# Designing a minibinder for an FtsJ domain-containing protein

This site poses a mixed chemical problem. Its strands present backbone groups that need hydrogen-bond partners and nonpolar side chains that need covering, while charged residues nearby are costly to bury unpaired. The target is a ribosomal RNA methyltransferase FtsJ domain-containing protein from Actinomycetota, possibly just one domain of it.

Target sequence: MIALDVGHGQLHPRLRADPRVTVLERVNARELRELPFAPELVTCDVSFIGVRTALPPALALAAPGWQALVLVKPQFEAGRAESPKGVVRDPAVRRRVLSEVARAAPEWGAEVAGVVDSGLPGPKGNREFFLHLVNRERPENPDELERWIEDATR

The starting binder has 64 residues, arranged as two helices and a strand.

Starting sequence: MSDEEVFEKHLRHLRRMREVMGEKGLDVDPEVFDNAIEVLEEILKGVSSSDSSKPTILIIKGRR

Predicted starting complex, target first:
Amino acid sequence: MIALDVGHGQLHPRLRADPRVTVLERVNARELRELPFAPELVTCDVSFIGVRTALPPALALAAPGWQALVLVKPQFEAGRAESPKGVVRDPAVRRRVLSEVARAAPEWGAEVAGVVDSGLPGPKGNREFFLHLVNRERPENPDELERWIEDATR
Amino acid sequence: MSDEEVFEKHLRHLRRMREVMGEKGLDVDPEVFDNAIEVLEEILKGVSSSDSSKPTILIIKGRR
Repeated sequence: MIALDVGHGQLHPRLRADPRVTVLERVNARELRELPFAPELVTCDVSFIGVRTALPPALALAAPGWQALVLVKPQFEAGRAESPKGVVRDPAVRRRVLSEVARAAPEWGAEVAGVVDSGLPGPKGNREFFLHLVNRERPENPDELERWIEDATR
Repeated sequence: MSDEEVFEKHLRHLRRMREVMGEKGLDVDPEVFDNAIEVLEEILKGVSSSDSSKPTILIIKGRR
């Protein structure tokens, strides 16, 4: 397992000693160029930097047939006027943000397999959403995509 | 946030999505999620696995 961009010197010594854990310190996700092995699953929880900036370098290094679980945080994807005091409350903003991120998935070799409310709100009560991505040779988002987005953001 | 807290947060994410996959009957094989959840649980508990077939997972933590 690879852990990218975790905090310096904060890893518990037992976790650092586990042979299943590889920590990549001081590596910016958007500048990622290599990994010690090709991941089969990518999980992404980024703040401040957008998903469309942080995620693609890692997906380009993933094993064919990869899946990803992506936490979309509207407060970090939306414009400043749309997230007053760091909170996005407008369902229409949430839908637009999700649609913009989800529609980029084919550019990454992926299609969206699911869109859901995470059920795990951020520290300020922001609603955050999962995108489930699946790697395909000919990626095409489903016709249901916008309905899934509407249902998740309701 | 410590690295342990990052792993715990991503474990919660995987568990939550895996639950949704079961509820909605999604046509995507959940095996990689099940294996990832198991590996993360073992790592967090400090338990060694005798199974040499481990999923390869990348966890991306947000920073600028």

All structures and binding outcomes described here come from computation rather than measurement. Each design is compared with the parent sequence, the best found up to that point. Residues belong to the binder unless introduced as the target's.

## 1. E4K, L14F, A36S and R64P

In the first helix, E4 rests on target L15 and L14 on target T43. A36 grazes target L41, and the terminal R64 brushes target N28 and F48. With these mutations, predicted affinity falls sharply.

F14 additionally reaches target L41 and L69, but H10 loses target C44 and D45. The larger ring may unseat the helix.

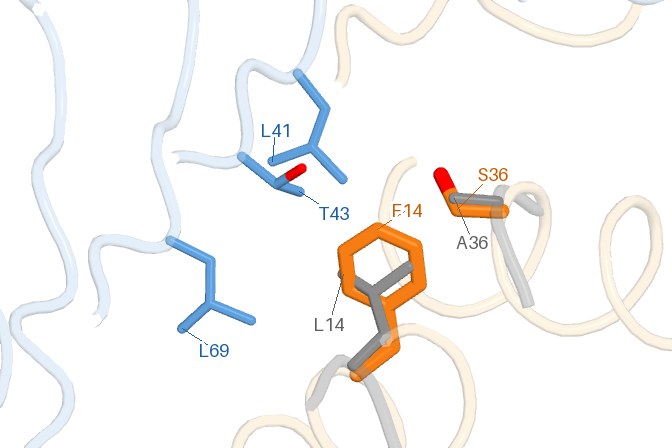
L14F and A36S near target L41, T43 and L69, with old side chains gray, new ones orange and target residues blue. Only one of the repeated predictions is pictured each time, with dashes for its possible hydrogen bonds; some don't hold up in repeat predictions, and the text doesn't count them.

## 2. M1Y, D3E, L14M and M21V

M1 skims target Q10, while D3, L14 and M21 in the first helix meet target L11, T43 and H132, respectively. So changed, the binder is expected to bind far less avidly.

Y1 finds target P123, but V21 scarcely reaches target H132, and F7 loses target A3 and V21. Looser helix packing is a plausible cause.

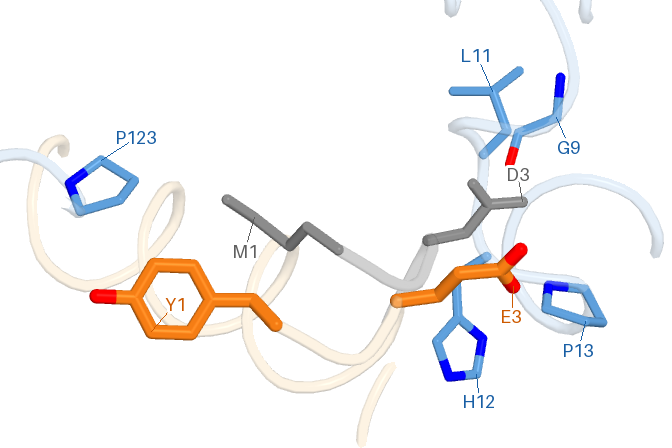
D3E and M1Y near target L11, H12 and P123, with the old binder laid onto the new pose.

## 3. F7Y, R16G, K45R and R64L

F7 lies against target A3, L15 and V21. R16 touches target F130 and hydrogen-bonds to the backbone of target S118; K45 and R64 make only marginal contact. In this variant, the modelled interaction is strongly disfavoured.

L64 gains backbone pairing with target S47, but Y7 moves toward target L11 and G16 holds nothing. Glycine may also destabilise the helix.

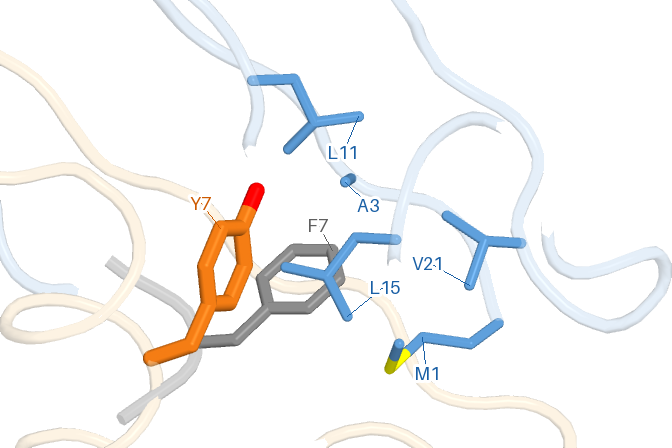
F7Y among target A3, L11, L15 and V21.

## 4. F7Y, R16E and I59L

F7 and R16 start from the same contacts, and the strand residue I59 pairs its backbone with target I2 and L4. All told, this variant is predicted to bind much more weakly.

The binder shifts, L59 loses that pairing, and E16 has no lasting contact. Disturbing helix and strand together probably compounds the cost.

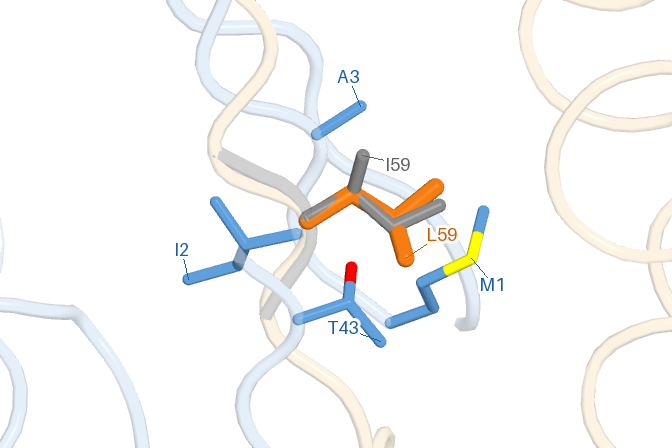
I59L beside target M1, I2, A3 and T43.

## 5. V47T, I60Y, R63F and R64W

The loop backbone at V47 bonds to target R20, and I60 sits against target L4, V42 and C44. Both terminal arginines are only loosely engaged. Through these mutations, computed affinity holds steady, and the parent sequence is retained.

Y60 keeps its strand pairing and bonds to the backbone of target A54, while W64 covers target F48 and I49. The added contacts bring no evident benefit.

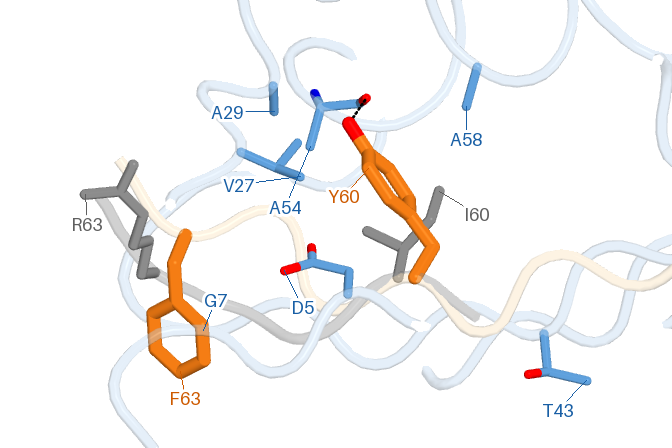
I60Y and R63F near target G7, A29, A54 and A58.

## 6. L26F, T56K and K61A

L26, between the helices, just reaches target A113. In the strand, T56 hydrogen-bonds to target A38 and E40, while K61 pairs with target L4 and touches target V6. With these changes, the binder is predicted to bind more avidly, and it becomes the parent sequence.

F26 lies against target G114, V116 and W148. The pose shifts: K56 keeps its backbone pairing, A61 now pairs with target L24 and R26, and D3 forms a salt bridge with target R16. Either aromatic burial or the reseated strand could explain the gain.

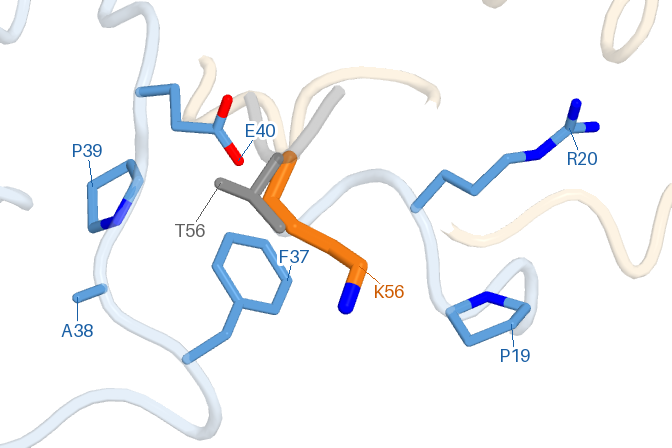
T56K near target R20, F37, A38 and E40.

## 7. K9M, P55V and L58I

K9 forms a salt bridge with target D45, and P55 touches target E40. L58 nestles among target T22, L24, L35, P39 and V42. Under these mutations, interaction is predicted to be heavily disfavoured.

The pose moves, M9 cannot pair charges, and V55 loses contact. Removing the salt bridge and changing the branching at position 58 may both contribute.

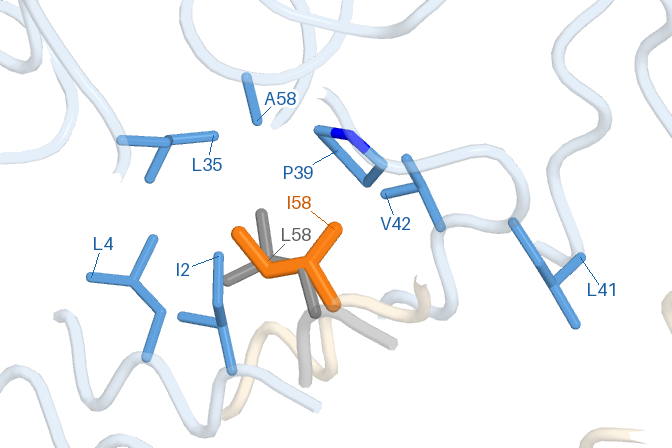
L58I among target I2, L4, L35, P39 and V42.

## 8. V39T, E42R and I60V

From the second helix, V39 leans on target R20 and E42 pairs with its charge. I60 contacts target V42 and C44. Overall, the variant binds more weakly in the model.

T39 and R42 hardly meet target R20, whereas V60 keeps its backbone bonds. Replacing an attractive charge with a repulsive one seems the likeliest cause.

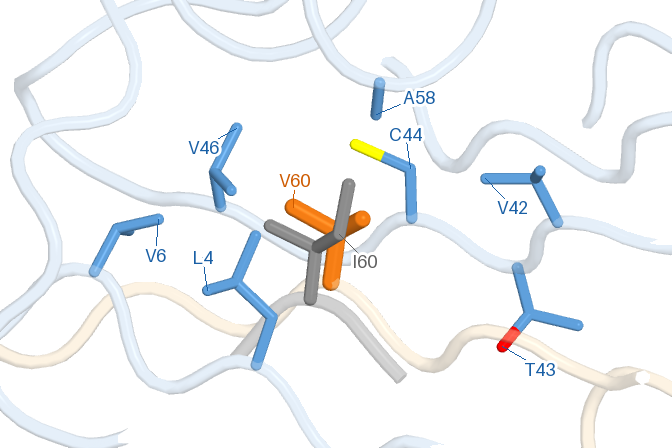
I60V near target L4, V42, T43 and C44.

## 9. M17L, K56M and L58I

M17 covers target L69, F130 and H132. Between them, K56 and L58 pair with the backbone of target E40, L41 and T43. Once the binder is modified, its predicted affinity drops steeply.

L17 loses target F130, and in a shifted pose M56 and I58 pair with target M1 and A3 instead. Leaving the former strand partner is probably costly.

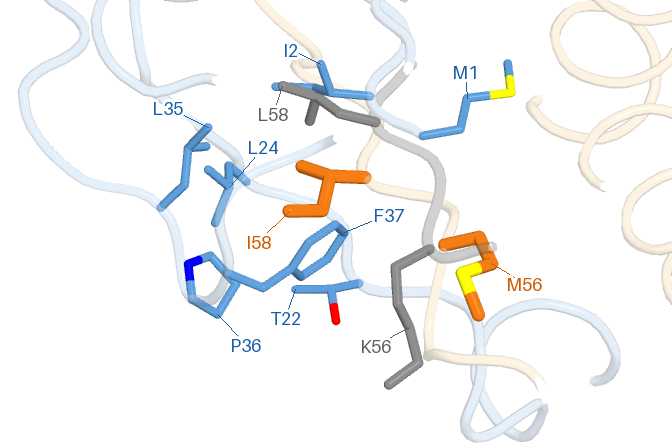
L58I and K56M near target M1, I2, L35 and F37, with the old binder laid onto the new pose.

## 10. L14M, S49E, K56M and I59Q

L14 contacts target L41, T43 and L69, S49 grazes target R20, and K56 rests on target F37. I59 covers target V21 and V23. Carrying these mutations, the binder is expected to bind much less avidly.

M56 preserves its contacts, but M14 loosens, and Q59 loses its packing and pairs with target I2 and L4. Polar glutamine likely suits this nonpolar patch poorly.

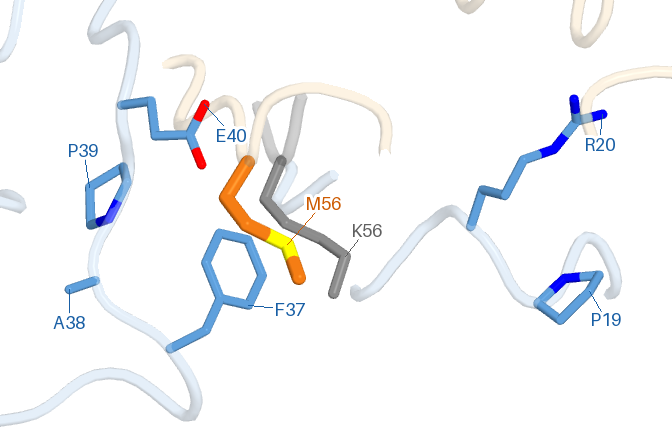
K56M beside target F37, P39 and E40.

## 11. E4D, M21E, V28A and L58R

E4 touches target L15, M21 and V28 share target H132, and L58 occupies the hollow around target L35 and V42. For this variant, the computed interaction is disfavoured.

E21 gains a hydrogen bond to target H132, but D4 and A28 make little contact, and R58 leaves both hollow and strand pairing as the binder shifts. The hollow presumably resists a buried charge.

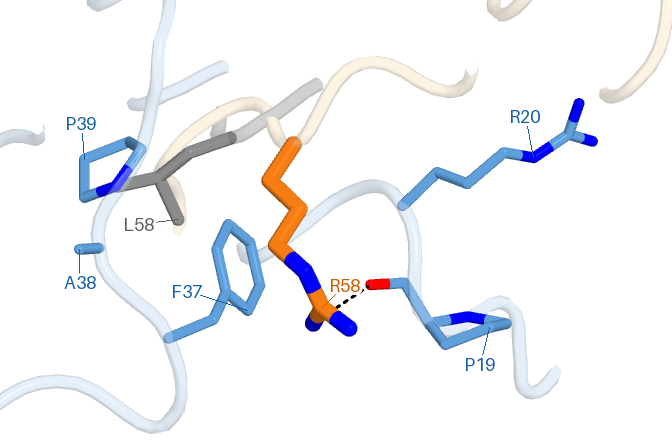
L58R near target P19, R20 and F37, with the old binder laid onto the new pose.

## 12. L14F, R16Q and A61L

L14 sits on target L41, T43 and L69, and R16 meets target S118, L120 and F130. A61 pairs with target L24 and R26. Taken together, the mutations greatly weaken predicted binding.

In a shifted pose, F14 retains only target T43 and L61 pairs with target L4 and V6. Q16 still bonds to target S118, so the added bulk at 14 or 61 may matter more.

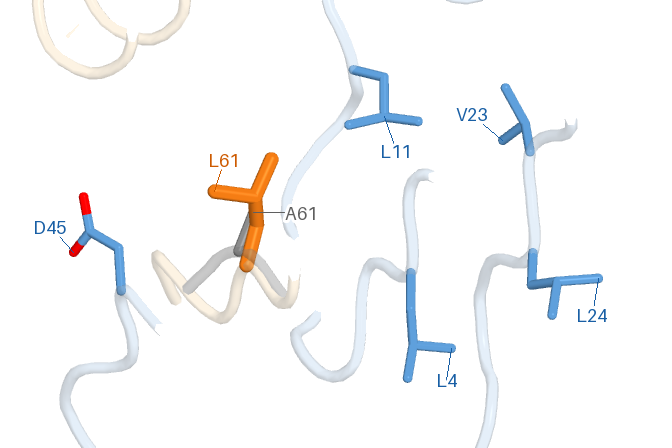
A61L near target L4, V23, L24 and D45.

## 13. E4R, I43V, S48Y and G62S

E4 touches target L15, and I43 meets target L15, D18 and V21. S48 has no regular partner, while G62 pairs with target D45 at the strand's end. Through these mutations, predicted affinity rises, and all four are carried forward.

S62 keeps that pairing, contacts target R26, V46 and S47, and hydrogen-bonds to the last one's backbone. The other mutations add no contacts here, making serine a plausible, though unisolated, contributor.

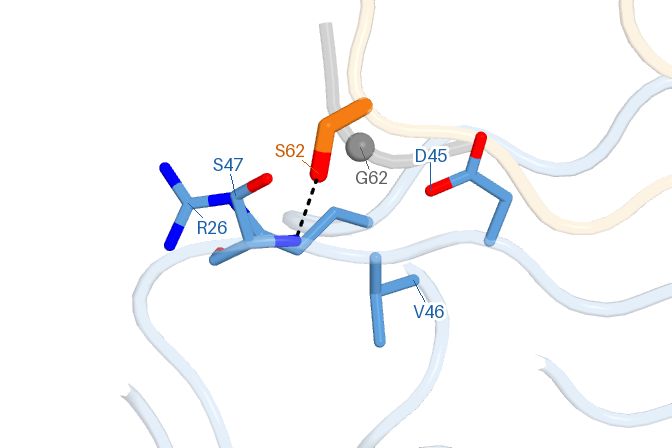
G62S among target R26, D45, V46 and S47.

## 14. F26Y, D27K and V32L

F26 lies on target G114, V116 and W148, D27 lacks steady contact, and V32 meets target L41 and Q67. With these mutations, the binder is expected to bind more avidly, giving a new parent sequence.

Y26 hydrogen-bonds to target H132 and the backbone of target A113, L32 extends to target E40, and K27 stays free. Tyrosine may help by combining packing with polar bonds, although the longer leucine could share the credit.

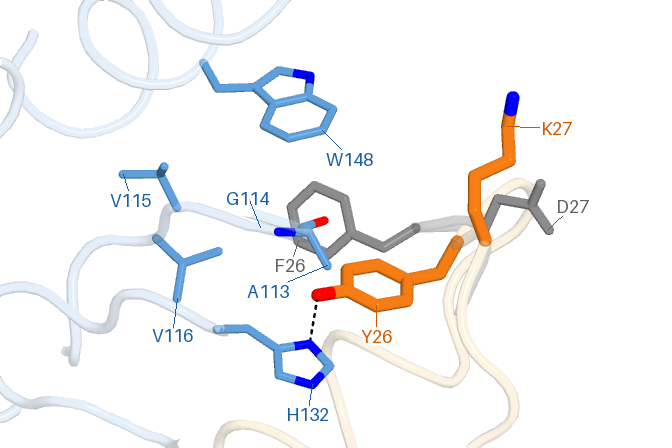
F26Y and D27K near target A113, G114, H132 and W148.

## 15. V39Y, K56I, I59H and R63N

V39 and K56 both touch target R20, I59 covers target V21 and V23, and R63 forms a salt bridge with target E25. In this design, interaction is predicted to be disfavoured.

Y39 and I56 find other contacts, but H59 switches its pairing to target A3 and D5, and N63 loses the salt bridge. That loss and a polar residue at 59 are both candidate causes.

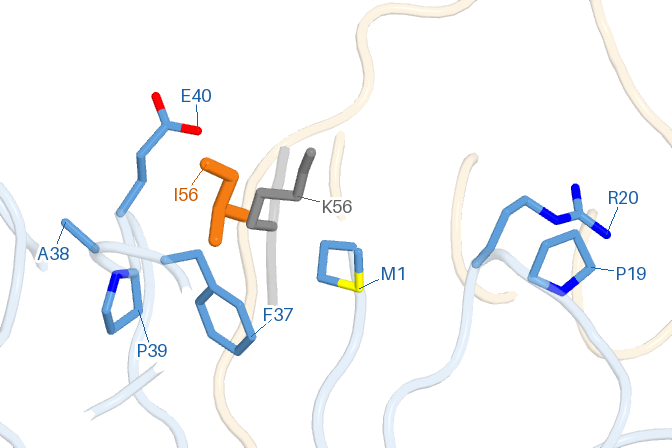
K56I near target R20, F37, P39 and E40.

## 16. K9Q, H13R, Y26F and Y48S

K9 and H13 both engage target D45, Y26 bonds to target A113 and H132, and Y48, in the current parent sequence, touches target P19. All told, modelled binding is weaker.

R13 takes over the salt bridge that Q9 gives up, while F26 forfeits its hydrogen bonds and S48 its packing. This fits a role for the Y26 hydroxyl without proving it.

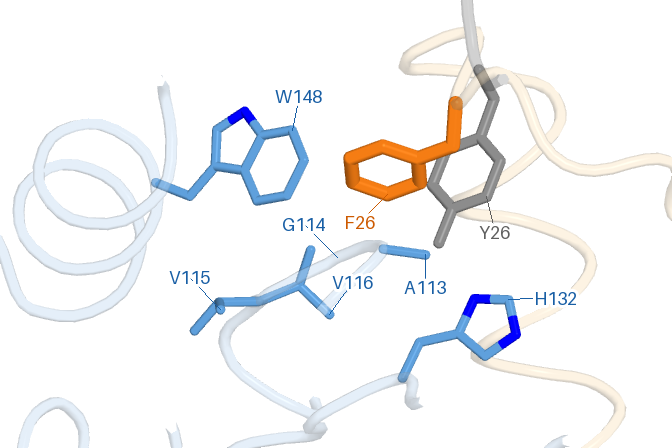
Y26F beside target A113, G114, V116 and H132.

## 17. D3N, H10Y, L32K and L40M

D3 pairs with the charge of target R16, and H10 hydrogen-bonds to target T43. L32 and L40 cover target L41 and V21, respectively. With the binder thus modified, computed affinity falls a long way.

All these contacts disappear: N3 moves to target Q10, and Y10 bonds to target D45. L14 also loses packing, which suggests a poorer seat for the helices.

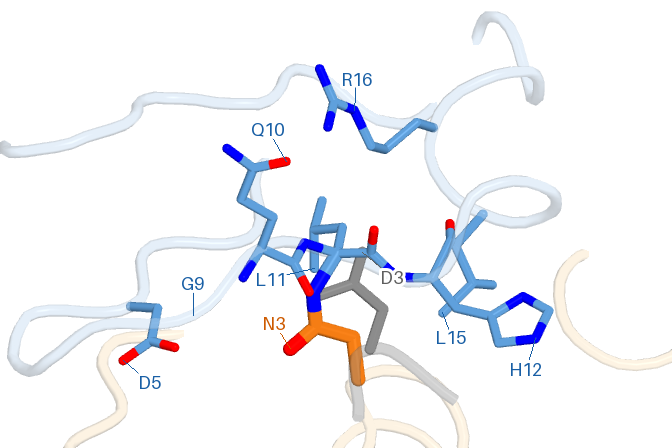
D3N near target Q10, L11, H12 and R16.

## 18. R4E, F7I and A61H

R4 touches target L15, F7 covers target L15, V21 and V23, and A61 pairs with target L24 and R26. This binder is predicted to bind much as before, so the parent sequence stays.

The pose shifts, E4 and I7 make little contact, and H61 pairs with target L4 and V6. New contacts from R16 to target D117 and S118 may offset the losses.

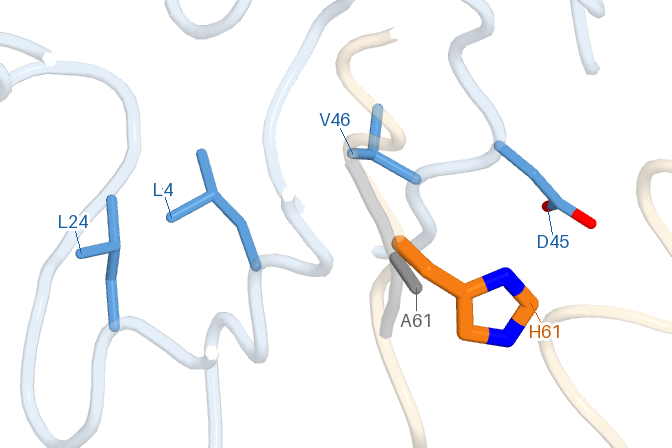
A61H near target L4, L24, D45 and V46.

## 19. V39L, I57L, I60V and R64G

V39 rests on target R20, I57 on target V21 and R64 on target F48, while I60 meets target L24, V42 and C44. Under these mutations, the predicted interaction is essentially unaffected, and none is kept.

L39 holds its contact, L57 pairs with target I2, and V60 retains its backbone bonds. Conservative nonpolar exchanges seem tolerable here, as does losing the terminal side chain.

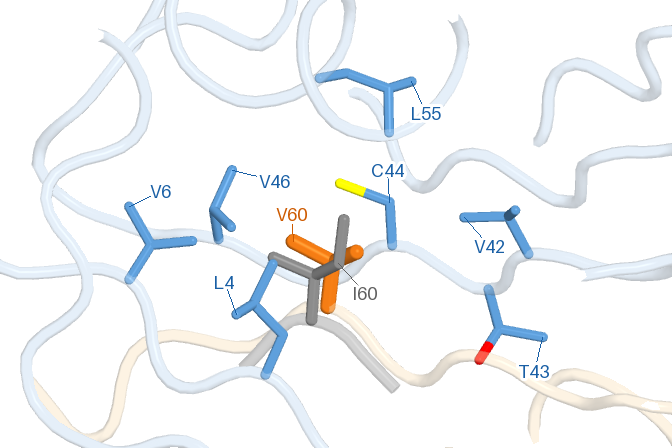
I60V among target L4, V42, T43 and C44.

## What the target asks of a binder

Design 14 is the best overall, with far stronger predicted binding than the start. It carries E4R, L26Y, D27K, V32L, I43V, S48Y, T56K, K61A and G62S.

Final sequence: MSDREVFEKHLRHLRRMREVMGEKGYKVDPELFDNAIEVLEEVLKGVYSSDSSKPKILIIASRR

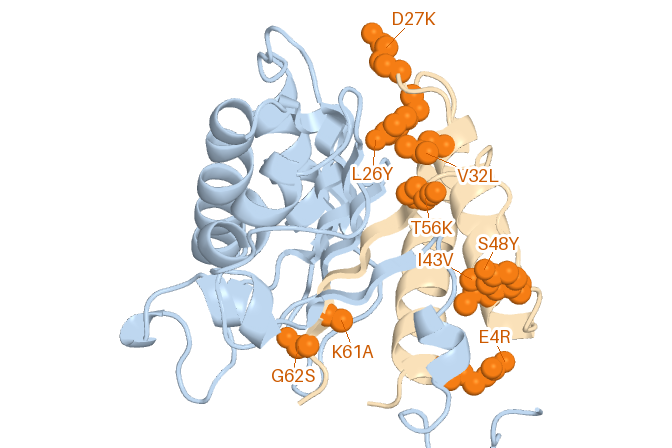
The final complex, with the target pale blue, the binder pale orange and side chains that differ from the start as orange spheres.

The predictions favour a strand at positions 56 to 62 that pairs with target R20 to R26 on one side and target E40 to D45 on the other, although alternatives to the first pairing can fare equally well. They favour leucine at 58, isoleucine at 59 and serine at 62, with more latitude at 57, 60 and 61.

Over the target's nonpolar surface, the favoured set is L14, M17, M21, L32 and F33, with a hydrogen-bonding aromatic at 26 beside target H132. Among the polar contacts, H10 bonds to target T43, while K9 and E42 complement the charges of target D45 and R20.

The predictions argue against polar or charged residues at 58 and 59, isoleucine at 58, phenylalanine or methionine at 14, replacing the binder's R16, and a positive charge at 42. Because every design combines several mutations, each of these preferences remains an inference.